Target: barnase inhibitor from Aeromicrobium sp. 9AM (possibly a single domain of it).

Target sequence: MYLRPEYLREDAAALADDGYEVVQIDGSGWTSEADVHASISQSLQFPDYYGRNFHALNDCLGDVATHEYGTNPSAKGTVIVIDEAGSFAAASPGVFAAIVEAFAGTIVYAMKFGHRMLVMLKVDDPNLKIPLQGERTRWNHREWLDSKRILPA

Starting binder sequence: MRTIELEALSSFSKDDVEVIATNLKEEEGKAKLLVYNESSGNLYFVKINLKTGESSLKKISEEEFKEIAESFSVQEVFQWGGEVWVPGYIFRIR

Predicted starting complex, target first:
């Protein structure tokens, strides 16, 4: 997770310079689960038959992990940036957690296939805790110490 | 995928270990982790020899963490239970 947009941009730029493809997903307009499916399917080029539910999401992300579509197999890896998701994370924490969990599973599957994949989340709450099943989202290593201390302004 | 048991972390409970960052230098046969133990509140620097599977653990200060972290870049990592997944390797705790 990233609080400061400059840290996210710097890390994404460094990965792009290292040969990673960067896929941008704009979360600023998300107000419903339907908005999420529309954004993800457009940015990752899901097929027209996409069912727009979490089962379909997991299936299509599996195809992305194996380079069936949405990602460039000639790149060193893929960086998926979910930008400005803080408003939706606060409004729909259960739906947001399901999205994050789907991408986490995809990263593991991509590793097994040999596809280097990262997901970067831009959020607004320095105290955000995503209710995942058994796993955690990580603050980036430059913001990690601050995340362990609720620092006064 | 190769599995390496992290013997240096054998005294930690897998449920207490948070992996903050990884630095995988496969061409050098080395991996490094920045680790937090939730039960002690301490920060640690872990070095792993990818060829031998040997690991070492060093407790570090916050100042040392900041200095070491400057040399880290963002890398692919997934942590679930006592396993840390990176490209080509699984590091197992306990």
């Amino acid at each position: 997770m990233y609080l400061r947009p400059e840290y996210l941009r710097e890390d994404a730029a460094a990965l792009a310079d290292d040969g990673y493809e960067v896929v941008q997903i704009d979360g600023s307009g998300w107000t419903s689960e339907a908005d999420v499916h529309a954004s993800i399917s457009q940015s990752l080029q899901f097929p027209d038959y996409y069912g727009r539910n979490f089962h379909a999401l997991n299936d299509c992300l599996g195809d992305v992990a194996t380079h069936e579509y949405g990602t460039n197999p000639s790149a060193k890896g893929t960086v998926i940036v979910i930008d400005e998701a803080g408003s939706f994370a606060a409004a729909s924490p259960g739906v947001f957690a399901a999205i994050v969990e789907a991408f986490a599973g995809t990263i593991v599957y991509a590793m097994k296939f040999g596809h280097r994949m990262l997901v970067m989340l831009k959020v607004d709450d320095p105290n955000l805790k995503i209710p995942l099943q058994g796993e955690r989202t990580r603050w980036n290593h430059r913001e990690w110490l601050d995340s362990k201390r609720i620092l006064p302004a | 995928m190769r599995t390496i048991e992290l013997e240096a972390l054998s005294s930690f409970s897998k449920d207490d270990v948070e992996v903050i960052a990884t630095n995988l230098k496969e061409e050098e046969g080395k991996a490094k982790l920045l680790v937090y133990n939730e039960s002690s509140g301490n920060l640690y620097f872990v070095k792993i020899n990818l060829k031998t599977g040997e690991s070492s653990l060093k407790k570090i200060s916050e100042e040392e963490f900041k200095e070491i972290a400057e040399s880290f870049s963002v890398q692919e990592v997934f942590q679930w239970g006592g396993e840390v997944w990176v490209p080509g390797y699984i590091f197992r705790i306990r």

All structures here are computed rather than measured, so every effect on binding is a prediction.

## Variant 1: E76P

Binder loop residue E76 lies against target Y20, R116 and L118, with a hydrogen bond to Y20 and a salt bridge to R116. What does E76P do?

Result: The variant scores above the starting design and becomes the parent sequence. Proline gives up both polar bonds but still rests on R116 and L118. Its rigid, nonpolar ring may steady the loop and suit this patch better than a charge.

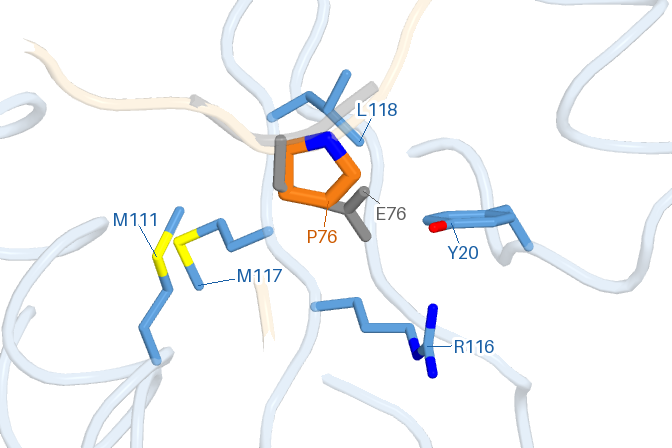
E76P, with the old side chain gray, the new one orange, and target Y20, M111, R116, M117 and L118 blue. Here and below, any dashes link polar atoms that lie close in one sampled model; only those that persist from model to model count as bonds in the text.

## Variant 2: A69R+V77M

In the binder's first helix, A69 makes a backbone hydrogen bond to target H141, while loop residue V77 contacts target R138. How does A69R+V77M fare?

Result: The calculation favors the pair, and both are kept. R69 lies along target H141 and R142 and hydrogen-bonds to the R142 backbone, while M77 adds a backbone hydrogen bond to R138. Either mutation could improve the fit to this target loop.

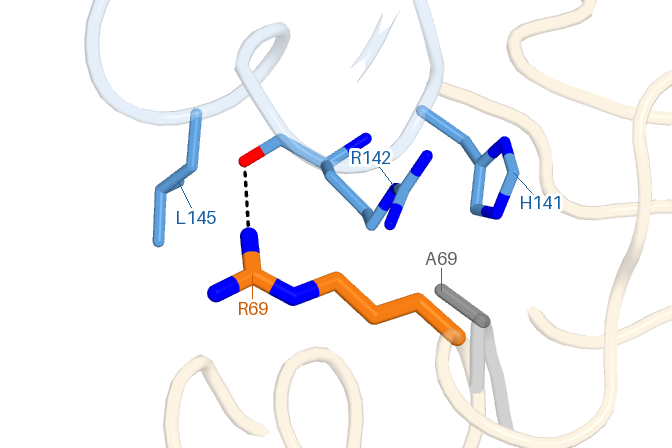
A69R beside target H141, R142 and L145.

## Variant 3: E18V+Q75F+P76Q

E18, on binder strand 2, touches and hydrogen-bonds to target W144. In the binder loop, Q75 grazes target L118 and P76 meets Y20, R116 and L118. What follows from E18V+Q75F+P76Q?

Result: It scores far below the parent sequence and is dropped. The binder cannot be placed reliably, so there are no new contacts to explain the decline.

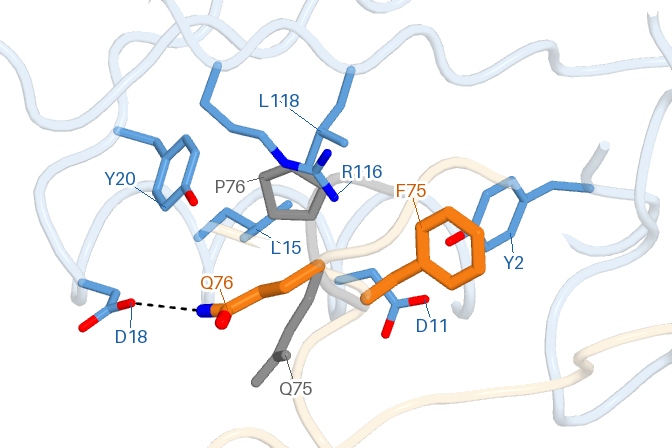
P76Q and Q75F near target Y20, R116 and L118.

## Variant 4: V35M+I68K+Y89F

Binder V35 (strand 3), I68 (helix 1) and Y89 (strand 8) make no lasting contact with the target. Does V35M+I68K+Y89F matter?

Result: The set is predicted to be harmful and is discarded. The new residues do not engage the target either, so contacts offer no explanation. An effect on the binder's own fold is possible.

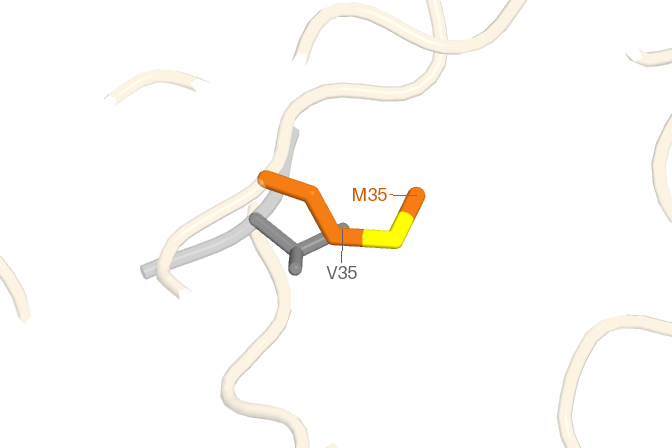
V35M, with no target residue near enough to draw.

## Variant 5: E18Y

Binder strand residue E18 sits against target W144 and hydrogen-bonds to it. How does the aromatic replacement E18Y compare?

Result: It underperforms in silico, and E18 stays. Tyrosine contacts target R136 and W144, and binder V19 gains a backbone hydrogen bond to R138, but the bond to W144 is gone. A carboxylate that can accept a hydrogen bond from the indole probably suits this spot better than extra bulk.

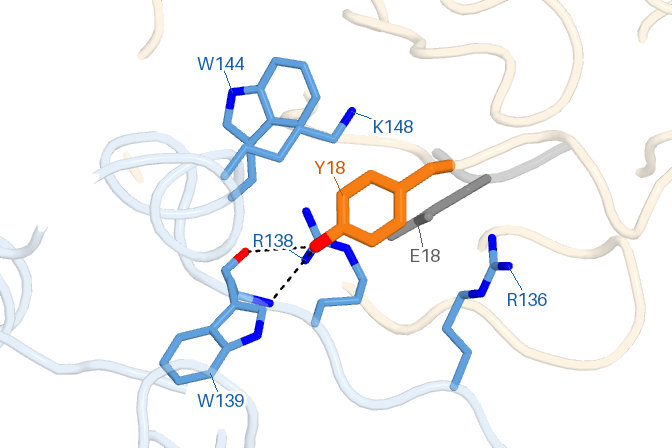
E18Y among target R136, R138, W144 and K148.

## Variant 6: E38R+V74I+W80N

In the binder's loops, E38 forms a salt bridge with target R136 and V74 touches target D11. W80, on strand 6, brushes target E135. What is the effect of E38R+V74I+W80N?

Result: This variant outperforms the parent sequence in silico and replaces it. R38 pairs with E135, I74 reaches target N140 and H141 as well as D11, and N80 has no regular partner. Isoleucine's extra carbon may fill a gap, though no mutation can be credited alone.

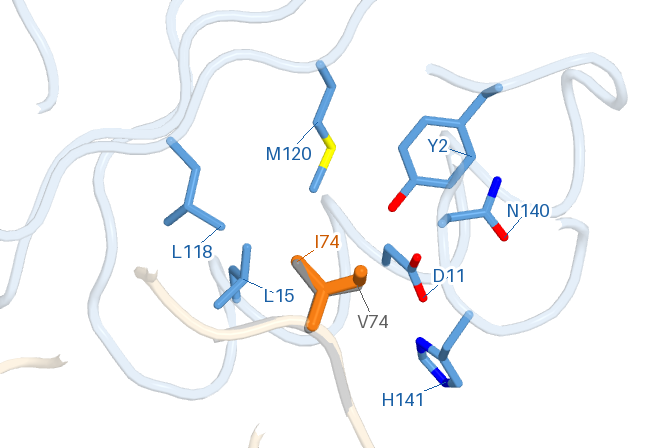
V74I with nearby target residues including D11, N140 and H141.

## Variant 7: R38Q

Binder loop residue R38 now forms a salt bridge with target E135. What happens when R38Q removes the charge?

Result: The mutation is predicted to be harmless but brings no clear gain, so R38 remains. Glutamine holds no persistent target contact, which suggests that the salt bridge contributes little.

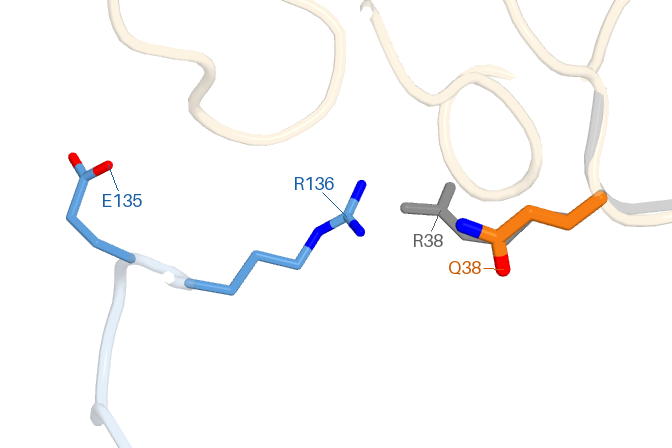
R38Q near target E135 and R136.

## Variant 8: V17R+Q75Y

V17, on binder strand 2, skims target E135, and loop residue Q75 lightly touches target L118 and R138. How does V17R+Q75Y score?

Result: It is inferior by the score and is set aside. R17 finds no stable partner, Y75 makes a backbone hydrogen bond to R138, and binder F78 loses target M111. That lost nonpolar contact may outweigh the new bond.

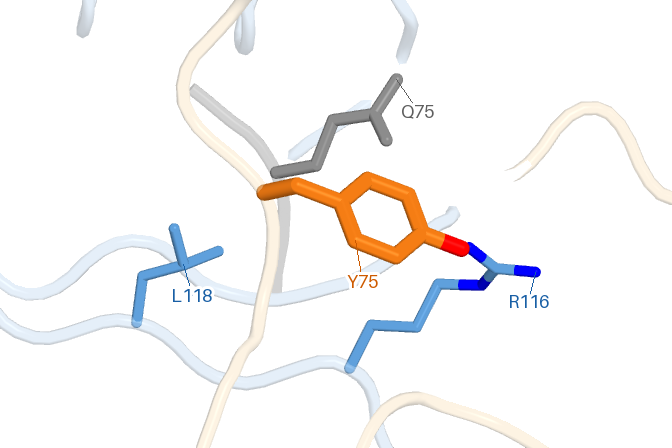
Q75Y beside target R116 and L118.

## Variant 9: I74V+Q75I+F78Y

Binder loop residue I74 contacts target D11, N140 and H141, and its neighbor Q75 grazes L118 and R138. F78, on binder strand 6, rests on target V108 and M111. What does I74V+Q75I+F78Y do?

Result: The calculation disfavors it, leaving the parent sequence in place. V74 retains only D11, I75 brushes L118, and Y78 trades M111 for target A104. Binder R38 also nears the like-charged target R136. These changes may outweigh the contacts that binder P76 and W85 gain with M117 and V108, respectively.

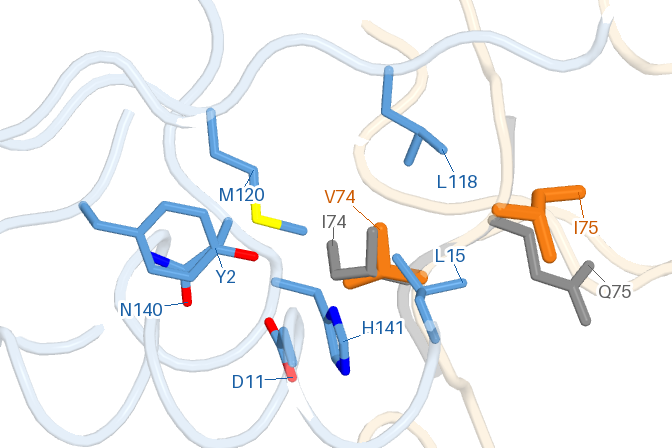
I74V and Q75I near target D11, L118, N140 and H141.

## Variant 10: E18N+R38Q+Q79N

Binder strand residue E18 bonds to target W144 and forms a salt bridge with K148. Loop residue R38 pairs with target E135, which Q79 on binder strand 6 just reaches. How does E18N+R38Q+Q79N fare?

Result: It scores below the parent sequence and is not kept. N18 only skims E135 and W144, Q38 disengages, and N79 grazes target E135 and R138. Binder E62 loses its salt bridge to R149, and binder F78 loses M111. Since R38Q alone is neutral, losing the bonds of E18 is a plausible cause.

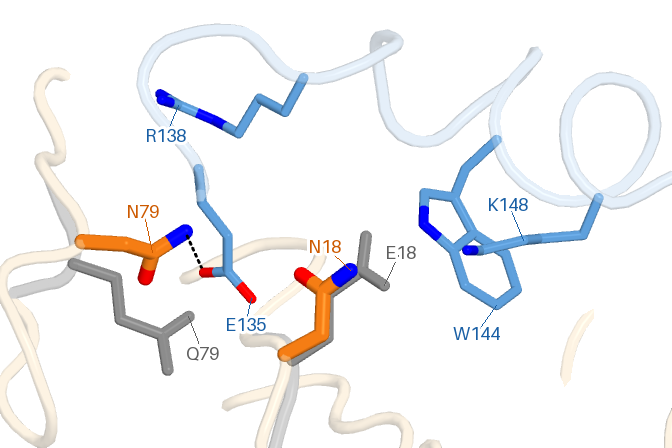
E18N and Q79N with target E135, R138, W144 and K148.

## Variant 11: A21K+E62R+F78L

On the binder's strands, A21 touches target H141 and F78 covers target V108 and M111. E62, in binder helix 1, contacts target L145 and pairs with R149. What comes of A21K+E62R+F78L?

Result: The variant is strongly disfavored by the calculation and dropped. K21 keeps H141, R62 merely brushes target L145 and L151, and L78 meets target A104, I107 and V108 but not M111. Hydrogen bonds around target H141 and R142 also rearrange. Reversing the charge near R149 and removing the aromatic ring are both likely costs.

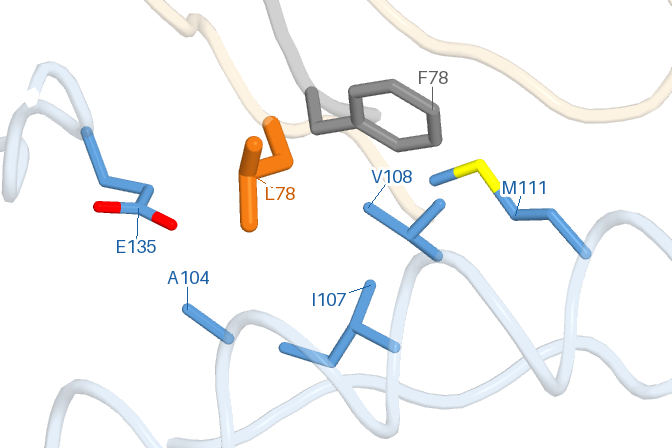
F78L against target A104, I107, V108 and M111.

## Variant 12: Q75K+M77L+P87G

Among the binder's loop residues, Q75 skims target L118 and R138, M77 lies on R138, and P87 rests against target R116. How does Q75K+M77L+P87G compare?

Result: It is far inferior by the score, and the parent sequence stands. K75 gains a salt bridge to target D18 and L77 keeps R138, but G87 hardly reaches R116. Binder P76, W85 and Y36 lose target R116, K112 and K148, respectively. Flexible glycine in place of proline may loosen the surrounding interface.

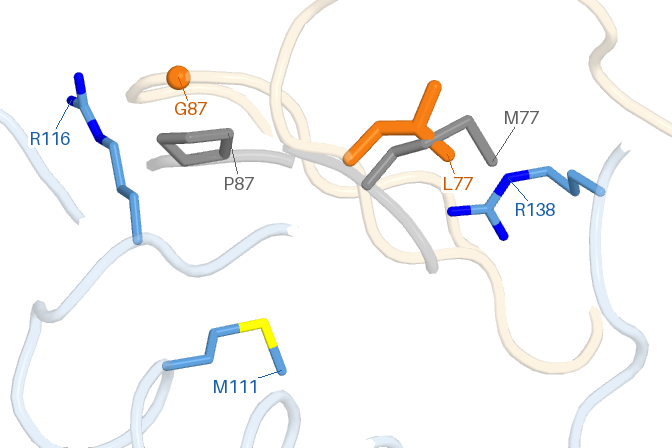
M77L and P87G with target M111, R116 and R138.

## Variant 13: R38E+F78Y

Binder loop residue R38 pairs with target E135, and strand residue F78 sits on V108 and M111 of a target helix. What does R38E+F78Y change?

Result: The pair underperforms in silico and is discarded. E38 has no consistent partner, and Y78 keeps only V108. As in variant 9, tyrosine lacks the M111 contact, so its hydroxyl may fit this nonpolar patch poorly, although E38 could share the cost.

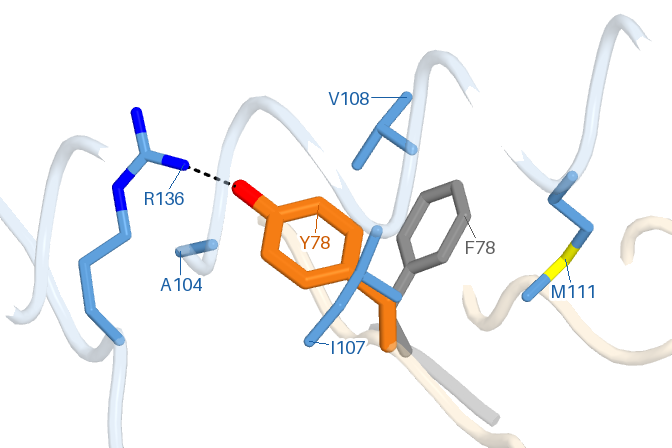
F78Y near target A104, I107, V108 and M111.

## Variant 14: D15N+R38E

In the binder's loops, D15 has no regular target contact, while R38 pairs with target E135. How does D15N+R38E score?

Result: It falls below the parent sequence, which is retained. N15 remains unengaged, and E38 just grazes target R136. Binder V19 gains a backbone hydrogen bond to R138, while binder F78 gains E135 and loses M111. That shift away from a nonpolar partner may explain the decline.

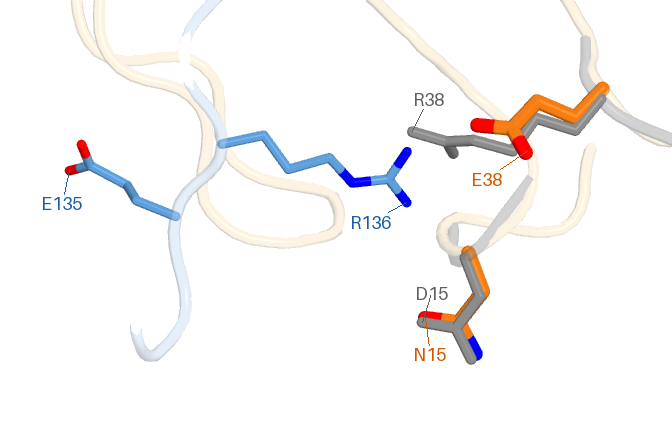
R38E and D15N, shown with target E135 and R136.

## Variant 15: R38E+E62L+W85F

Binder loop residue R38 pairs with target E135, and helix residue E62 meets target L145 and pairs with R149. W85, on binder strand 7, lies against target M111 and K112. What follows from R38E+E62L+W85F?

Result: The combination is predicted to be very harmful and is not adopted. E38 pairs with target R136, L62 keeps only L145, and F85 contacts target V108 and M111 but not K112. Binder F65, R69 and F78 lose packing with L145, H141 and M111, respectively. These scattered losses probably add up.

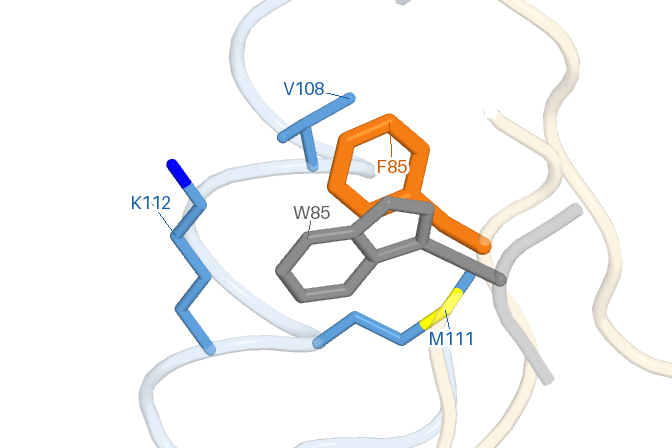
W85F beside target V108, M111 and K112.

## Variant 16: Y36F+F72Y+F78W

On the binder's strands, Y36 contacts target W144 and K148, and F78 contacts target V108 and M111. Binder loop residue F72 makes a backbone hydrogen bond to H141. What is the effect of Y36F+F72Y+F78W?

Result: This variant scores far below the parent sequence and is dropped. F36 and Y72 preserve the earlier contacts. W78 keeps V108 but leaves M111 and hydrogen-bonds to target E135, while binder R38 approaches the positive R136. Tryptophan may be too bulky here, though its effect is not isolated.

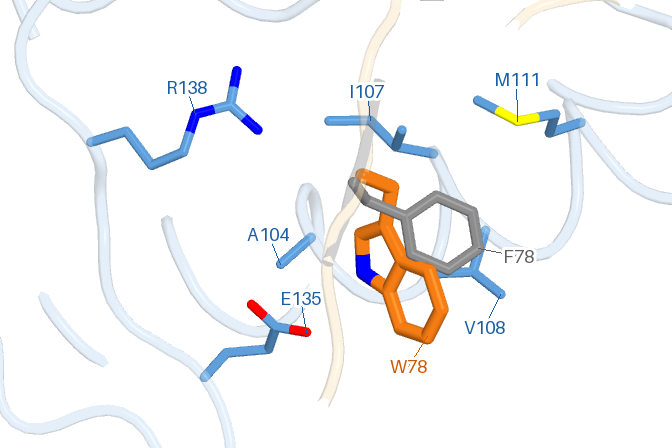
F78W near target V108, M111 and E135.

## Variant 17: D15N+A21V+Q75I

Binder strand residue A21 touches target H141. In the binder's loops, D15 lacks a stable partner and Q75 skims target L118 and R138. How does D15N+A21V+Q75I fare?

Result: It is superior by the score, and all three mutations are kept. N15 stays unengaged, V21 contacts H141, and I75 brushes L118, so the contacts reveal little. Valine may fit H141 more snugly, but that is untested alone. D15N and Q75I also appear in disfavored variants, suggesting that their companions matter.

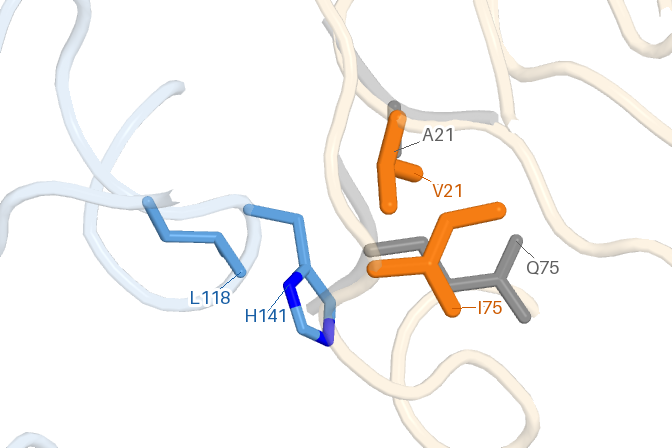
A21V and Q75I with target L118 and H141.

## What this target wants from a binder

Variant 17 is the best design overall. It carries D15N+A21V+E38R+A69R+V74I+Q75I+E76P+V77M+W80N, scores far above the start and has a confidently modelled interface.

Final binder sequence: MRTIELEALSSFSKNDVEVIVTNLKEEEGKAKLLVYNRSSGNLYFVKINLKTGESSLKKISEEEFKEIRESFSIIPMFQNGGEVWVPGYIFRIR

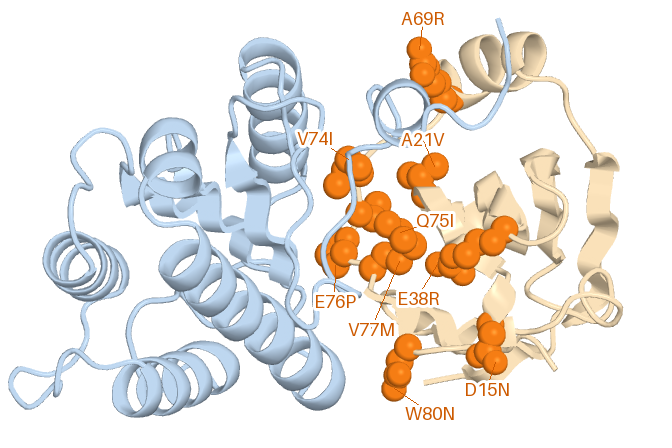
The final complex, with the target pale blue, the binder pale orange and the side chains that differ from the start as orange spheres.

The predictions favor largely nonpolar cover for target H141, W144 and L145, supplied by binder I20, V21, Y36, L43 and F65. Beside it, they favor glutamate at binder position 18, bonding to W144 and K148, and probably at 62. Binder R69, F72, I74 and M77 follow the target loop from R138 to R142 through packing and backbone hydrogen bonds.

Against target Y20, R116 and L118, proline at binder position 76 is the one predicted gain shown in isolation. The favored designs also keep F78 on target V108 and M111, W85 on target K112, and P87 on target R116. Binder position 38 accepts arginine or glutamine.

The calculations argue against replacing binder E18 or F78, even with similar side chains. They also disfavor variants that restore E38 or replace E62, W85 or P87. Apart from E18Y, those warnings rest on combined mutations, so each position's share remains uncertain.